Student: The target is a nucleotidyltransferase domain-containing protein.

Its sequence: MRGRRVENAPEGNRLLERQTLLEQELRRVVEALRGSGTQLIVLFGSAARGEIAPWSDLDIIVVLDSELSFIKRLGWLYERIQPRVGLDLLAYTPQEFEAIRQRPFIRQAMEEGKVLYEARSNP

The starting minibinder: MKEEIAKKVLEGLKETFPDVDFEVESVELDEDGNALLKVYSKSKDPKYGNRGMILFIPKKDLQQ

Computed backbone of the complex, before any changes:
């Protein structure tokens, strides 16, 4: 005799736990970057579309002030965040972002993306 | 000119990420002399995932 909770399978809990883990990672990224001249953080790609799998990478665009060159800026950010899941970072200064925002790749990323953080107007 | 930009960018990438292999797919210049590059990276280190990247390099960083 069986069947008292077979339909209430734990698979739903594992998917919820996976989504919670990813949301916690995104929060860690935002908190690591908040208040350091960061103006915008956008999640894009499969995670922004809700297509979450156990091995999914997170794709993030960051717009922030930086005196480092583009490449060294990425190295610094990766060390600061120390991601626990696969993380693709694209980090631009505000000037760089304005120069590229019309490019097809960036336009699509912003259209599908979810804003995780946006600074208020400059004082 | 584009070949020289790709070479400089690859040198900077290797200096910053010595354990990662990079390949430049394309280089475009805008009207102000800034470079937009498509770059692919490969790494055996799982924390560096599989990446296609779009880099924006201001003109000033190309000249140092």
């Amino acid at each position: 005799m069986r069947g008292r909770r077979v339909e209430n399978a734990p698979e739903g809990n594992r998917l919820l736990e996976r989504q919670t883990l990813l949301e916690q990672e995104l929060r860690r990224v935002v908190e690591a970057l908040r208040g350091s001249g960061t103006q915008l953080i956008v999640l894009f790609g499969s995670a922004a579309r809700g297509e979450i799998a156990p091995w999914s990478d997170l794709d993030i665009i960051v717009v922030l002030d930086s005196e480092l060159s583009f490449i060294k800026r990425l190295g610094w950010l990766y060390e600061r965040i120390q991601p626990r899941v696969g993380l693709d970072l694209l980090a631009y200064t505000p000037q760089e972002f304005e120069a590229i925002r019309q490019r097809p790749f960036i336009r699509q990323a912003m259209e599908e993306g979810k804003v995780l953080y946006e600074a208020r107007s400059n004082p | 000119m584009k070949e020289e930009i790709a070479k400089k960018v690859l040198e900077g990438l290797k200096e910053t990420f010595p354990d990662v292999d990079f390949e430049v797919e394309s280089v475009e210049l805008d009207e102000d002399g800034n470079a937009l590059l498509k770059v692919y990276s490969k790494s055996k280190d799982p924390k560096y995932g599989n990446r296609g990247m779009i880099l924006f390099i201001p003109k000033k960083d190309l000249q140092q």

Tutor: All structures and outcomes here come from computer predictions of the binding interface, not from measurements.

Student: The first candidate gives the binder tyrosine in place of Glu28, asparagine in place of Arg51 and valine in place of Leu55, all on strands. What happens?

Tutor: The starting design has no reliable placement on the target, so its contacts are unknown. This candidate is predicted to bind worse, and is not reliably placed either. The starting design remains our baseline.

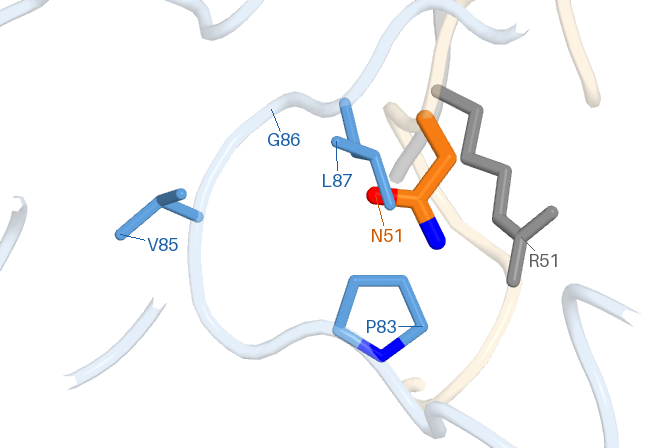
Asparagine in place of Arg51 near target Pro83, Val85, Gly86 and Leu87, with the old binder overlaid on the new pose, the old side chain gray, the new orange and target residues blue. The close-ups each come from a single predicted structure, whose polar contacts are dashed; some don't hold up in repeat predictions, and the text doesn't count them.

Student: What about leucine in place of loop residue Phe17, leucine in place of Glu28 and lysine in place of Leu55?

Tutor: Predicted binding is worse, with no trustworthy contacts to explain why.

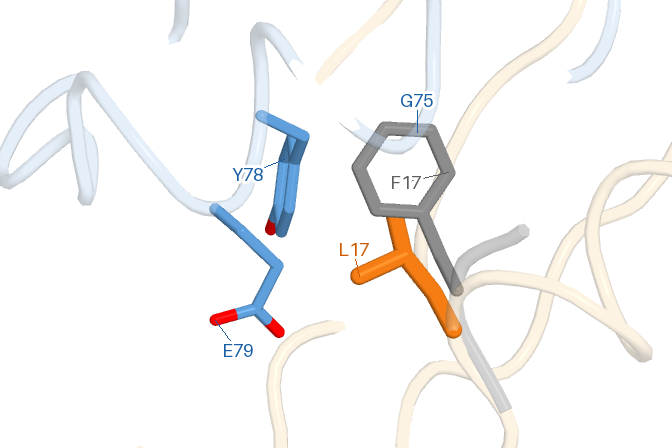
Leucine in place of Phe17, binders overlaid, near target Gly75, Tyr78 and Glu79.

Student: And glutamate in place of Asp32, in a loop?

Tutor: The prediction hardly moves. The side chain lengthens but keeps its charge, and the placement stays uncertain.

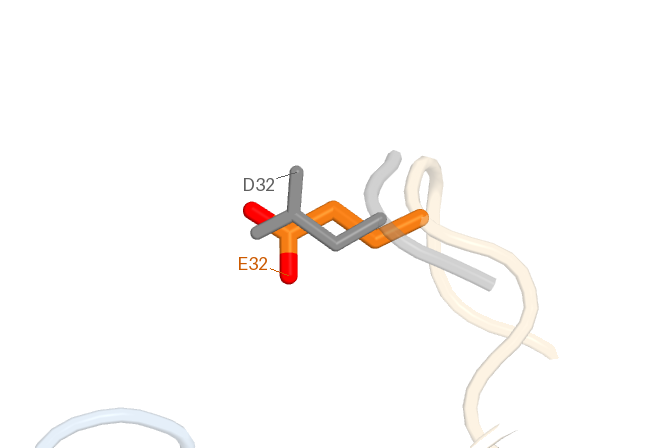
Glutamate in place of Asp32, with no target residue close enough to draw.

Student: Asparagine in place of Asp30, on the first strand?

Tutor: That is predicted to bind worse. It removes a negative charge, but the pose is too doubtful to interpret.

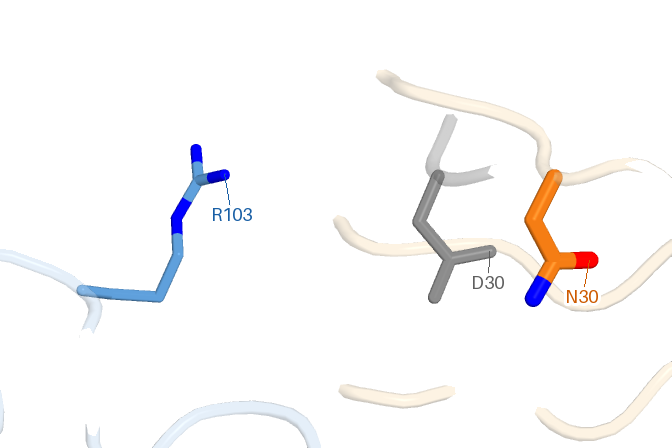
Asparagine in place of Asp30, near target Arg103.

Student: Suppose we put valine in place of Gly12 in the first helix, tyrosine in place of Leu55 and tyrosine in place of loop residue Pro58.

Tutor: Together they are predicted to bind worse. All add bulk, but without a dependable pose the cause is unclear.

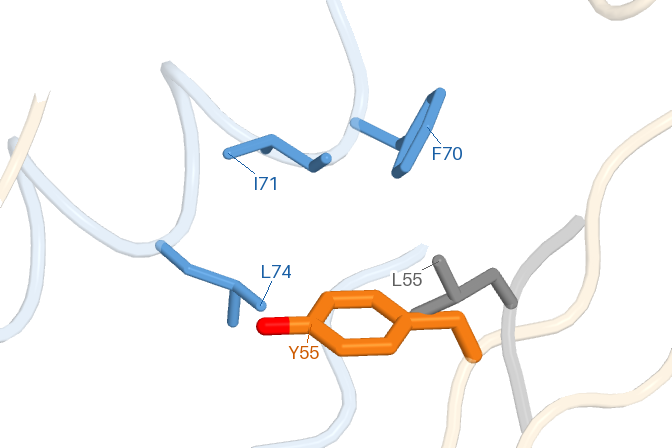
Tyrosine in place of Leu55, near target Phe70, Ile71 and Leu74.

Student: How about tyrosine in place of Phe17, tyrosine in place of first-strand Glu25 and phenylalanine in place of Arg51?

Tutor: Again the prediction is for worse binding. The extra aromatic rings bring no settled placement.

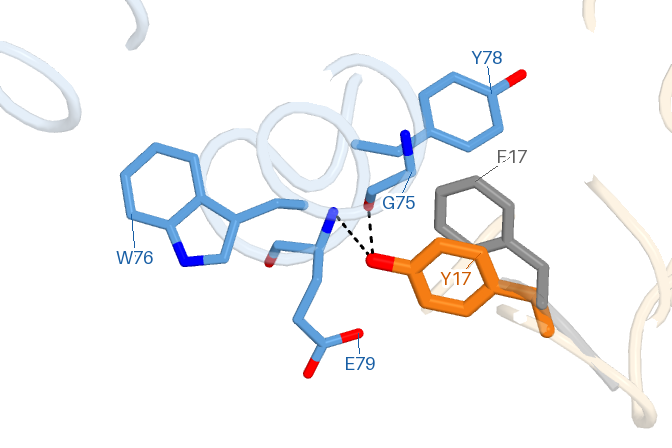
Tyrosine in place of Phe17, binders overlaid, near target Gly75, Trp76, Tyr78 and Glu79.

Student: And alanine in place of Asp30?

Tutor: Predicted binding is about the same and the pose still uncertain, so the baseline stands. Alanine also removes the charge, so charge loss alone seems not to explain asparagine's result.

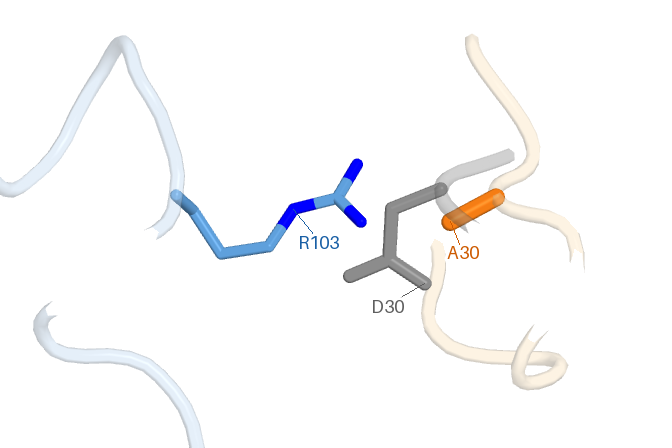
Alanine in place of Asp30, binders overlaid, near target Arg103.

Student: What does glutamine in place of Lys60, in the second helix, do?

Tutor: This candidate is predicted to bind far better and becomes the baseline. The binder now has a credible pose, with Gln60 resting against target Glu96. A neutral side chain may suit this spot, though the contact doesn't explain so large a gain, since lysine would ordinarily be welcome beside glutamate.

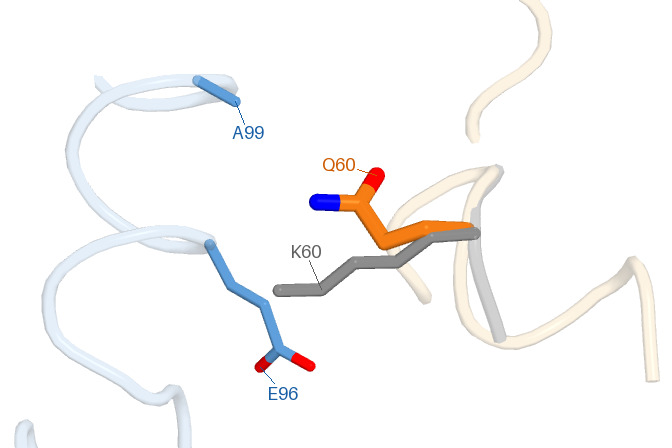
Glutamine in place of Lys60, binders overlaid, near target Glu96 and Ala99.

Student: In this baseline, binder Phe17 lies against Leu74, Gly75 and Tyr78 on a target helix. What about leucine in its place, alone?

Tutor: Binding is predicted to be far worse, and the placement becomes unreliable again. The broad ring probably covers the helix at Gly75, which lacks a side chain, in a way leucine cannot.

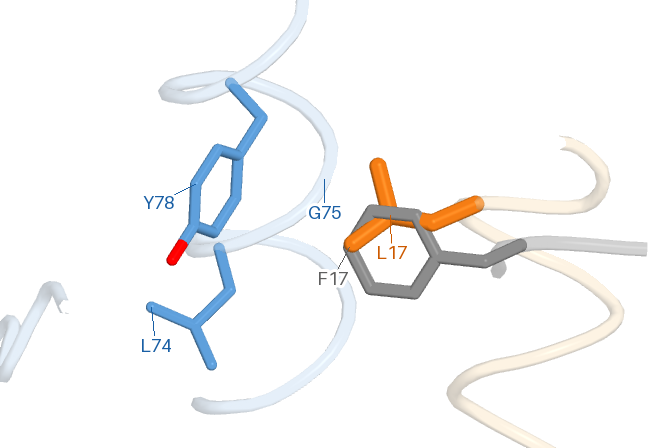
Leucine in place of Phe17, near target Leu74, Gly75 and Tyr78.

Student: Asp61, in the binder's second helix, touches target Phe70 and sits near the similarly charged Glu96. How does asparagine in its place fare?

Tutor: It is predicted to bind better and is carried forward. Asn61 keeps the Phe70 contact and hydrogen bonds to Glu96, likely turning repulsion into attraction with little change in shape.

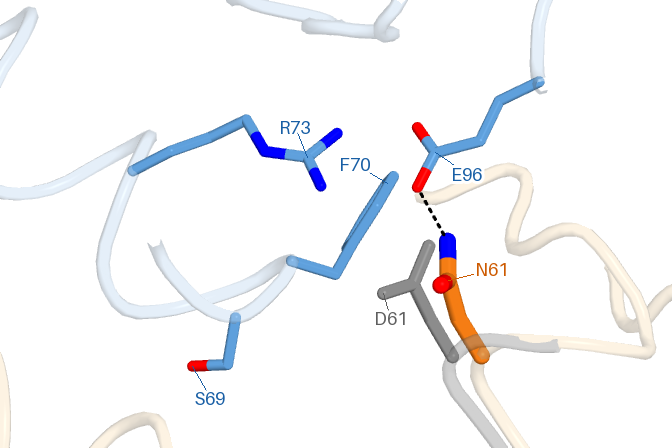
Asparagine in place of Asp61, near target Ser69, Phe70, Arg73 and Glu96.

Student: Take lysine in place of Leu55, leucine in place of Phe56 and methionine in place of Gln60. What do the old residues touch, and what follows?

Tutor: Leu55 grazes target Ile71, Leu74 and Leu90, while Gln60 now only brushes target Glu96 and Ala99. Phe56 makes a backbone hydrogen bond to target Tyr92 and nestles against Ile100, Arg103, Phe105 and Ile106. The candidate is predicted to bind worse.

Lys55 forms a salt bridge with target Asp88, hydrogen bonds to Leu89's backbone and contacts Leu90, and Met60 meets target Glu96. However, binder Arg51 loses its own bridge to Asp88, and Leu56 no longer reaches target Phe105. Those losses may outweigh the gains, though no single substitution can be blamed.

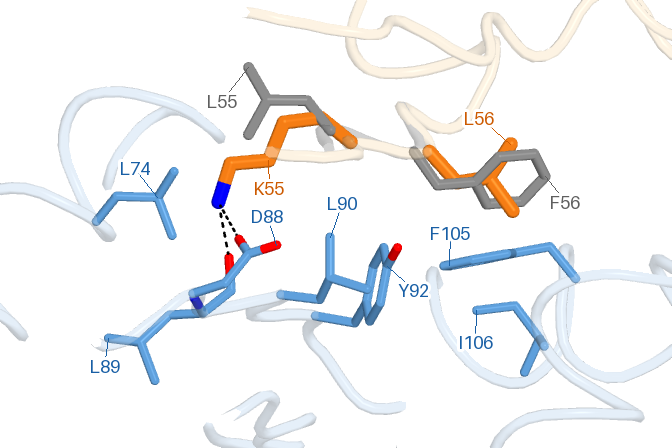
Leucine in place of Phe56 and lysine in place of Leu55, with target residues including Asp88, Tyr92 and Phe105.

Student: Binder Asp32 has a salt bridge to target Arg103. What if leucine takes its place?

Tutor: Predicted binding is essentially unchanged, so Asp32 stays. Leucine leans on Arg103, and that packing may offset the lost bridge.

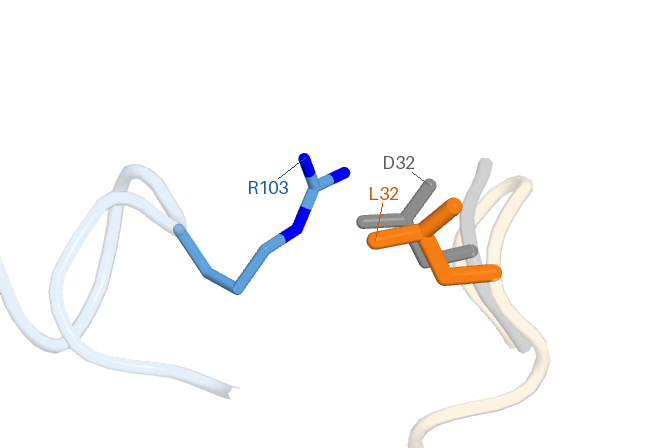
Leucine in place of Asp32, near target Arg103.

Student: And lysine in place of second-strand Leu36, which rests on target Phe105?

Tutor: It comes out level with the baseline and isn't kept. Lysine only skims Phe105, suggesting that close packing from this position is dispensable.

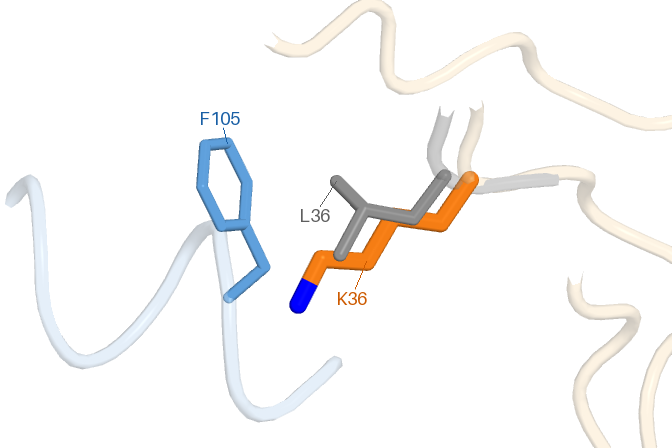
Lysine in place of Leu36, near target Phe105.

Student: What about phenylalanine in place of Leu55, the leucine that lightly touches target Ile71, Leu74 and Leu90?

Tutor: The prediction is for far worse binding. The ring presses against target Phe70 and Leu74, which alone doesn't explain the drop. Perhaps its bulk disturbs the neighbouring fit.

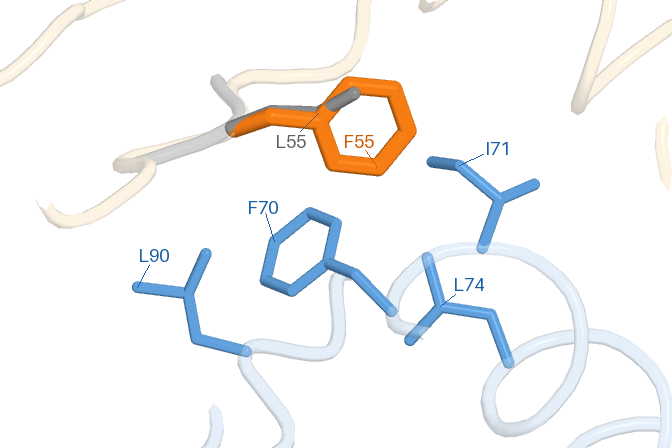
Phenylalanine in place of Leu55, near target Phe70, Ile71, Leu74 and Leu90.

Student: Consider asparagine in place of Asp30, glutamine in place of Ile54 and valine in place of Ile57.

Tutor: Asp30 just reaches target Arg103, while third-strand Ile54 and Ile57 sit against target Phe105 and Phe70 respectively. This candidate is predicted to bind far worse. Asn30 and Val57 keep their contacts, but Gln54 only grazes target Leu90 and Phe105. Looser hydrophobic packing could contribute, though the three effects can't be separated.

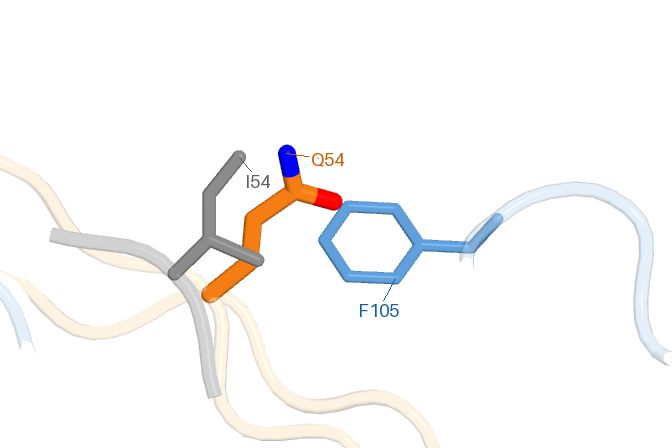
Glutamine in place of Ile54, near target Phe105.

Student: What of serine in place of Gly12, glutamate in place of Asp32 and tyrosine in place of Phe56?

Tutor: Gly12 brushes target Ile71, Asp32 pairs with target Arg103, and Phe56 contacts target Tyr92, Ile100, Arg103, Phe105 and Ile106. The combination is predicted to bind better and becomes the baseline.

Ser12 settles against Ile71, and Glu32 lies along Arg103 while keeping the salt bridge. Tyr56 retains the old contacts except Arg103, and binder Lys47 newly meets target Gln82. The added packing may help, but no substitution can be credited alone.

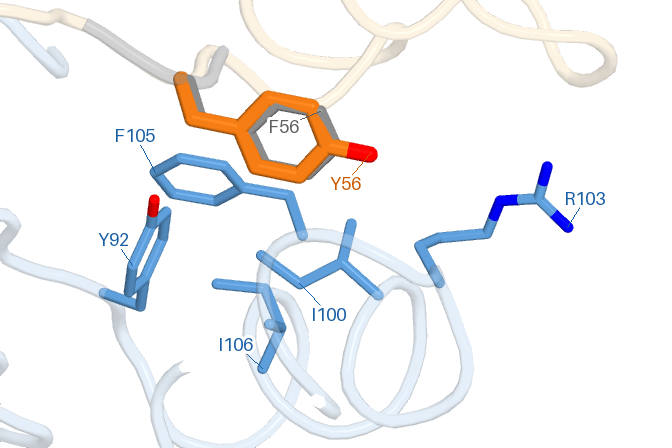
Tyrosine in place of Phe56, near target Tyr92, Ile100, Arg103, Phe105 and Ile106.

Student: And threonine in place of Ile54, which sits against target Phe105?

Tutor: There is no appreciable change in predicted binding, so Ile54 stays. Threonine preserves the contact, perhaps because it branches near the backbone as isoleucine does.

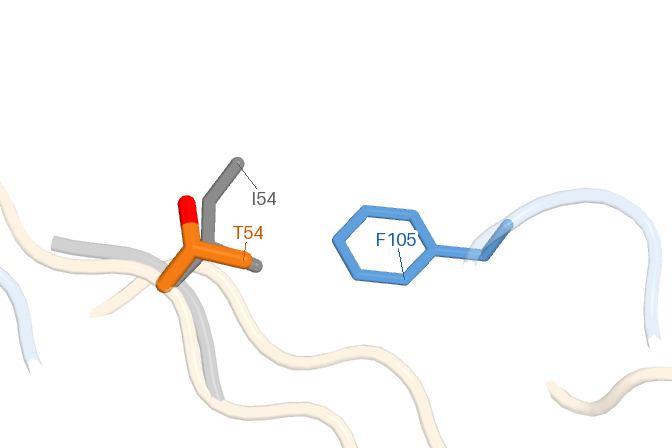
Threonine in place of Ile54, near target Phe105.

Student: Which design is best overall?

Tutor: The one carrying Ser12, Glu32, Tyr56, Gln60 and Asn61. It has a confidently modelled interface and is predicted to bind far better than the start.

Its sequence: MKEEIAKKVLESLKETFPDVDFEVESVELDEEGNALLKVYSKSKDPKYGNRGMILYIPKQNLQQ

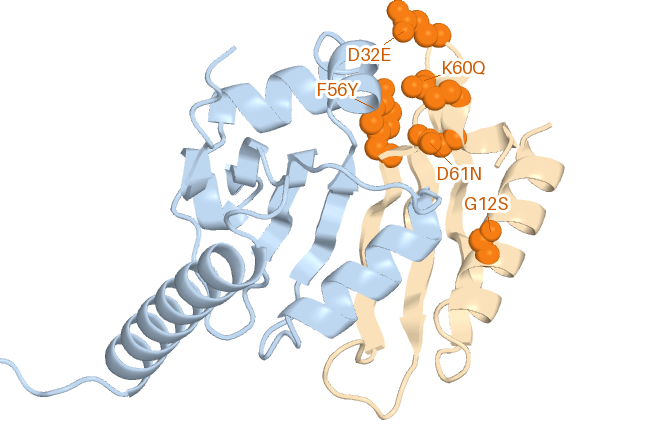
The whole final complex, with the target pale blue, the binder pale orange and side chains that differ from the start as orange spheres.

Student: So what does this target want from a binder?

Tutor: The predictions favor covering two hydrophobic patches. On the first, the binder's aromatic Phe17 meets target Leu74, Gly75 and Tyr78. Binder Ser12, Leu13 and Thr16 gather around target Ile71, and the binder's nonpolar Ile57 and Pro58 cover target Phe70. On the second, an aromatic ring at binder position 56 spans target Ile100, Phe105 and Ile106, with a backbone hydrogen bond to Tyr92. Isoleucine or threonine at binder position 54 adds contact with Phe105.

Around these patches, they favor matched polar partners: binder Arg51 with target Asp88, binder Glu15 with target Lys72, and binder Asp30 and Glu32 with target Arg103, although leucine is tolerated at 32. Near target Glu96, they prefer neutral amides at binder positions 60 and 61.

They argue against leucine at binder position 17, phenylalanine at 55, lysine at 60 and a negative charge at 61. Less certainly, they also disfavor combinations that loosen the packing on target Phe105 or cost binder Arg51 its salt bridge.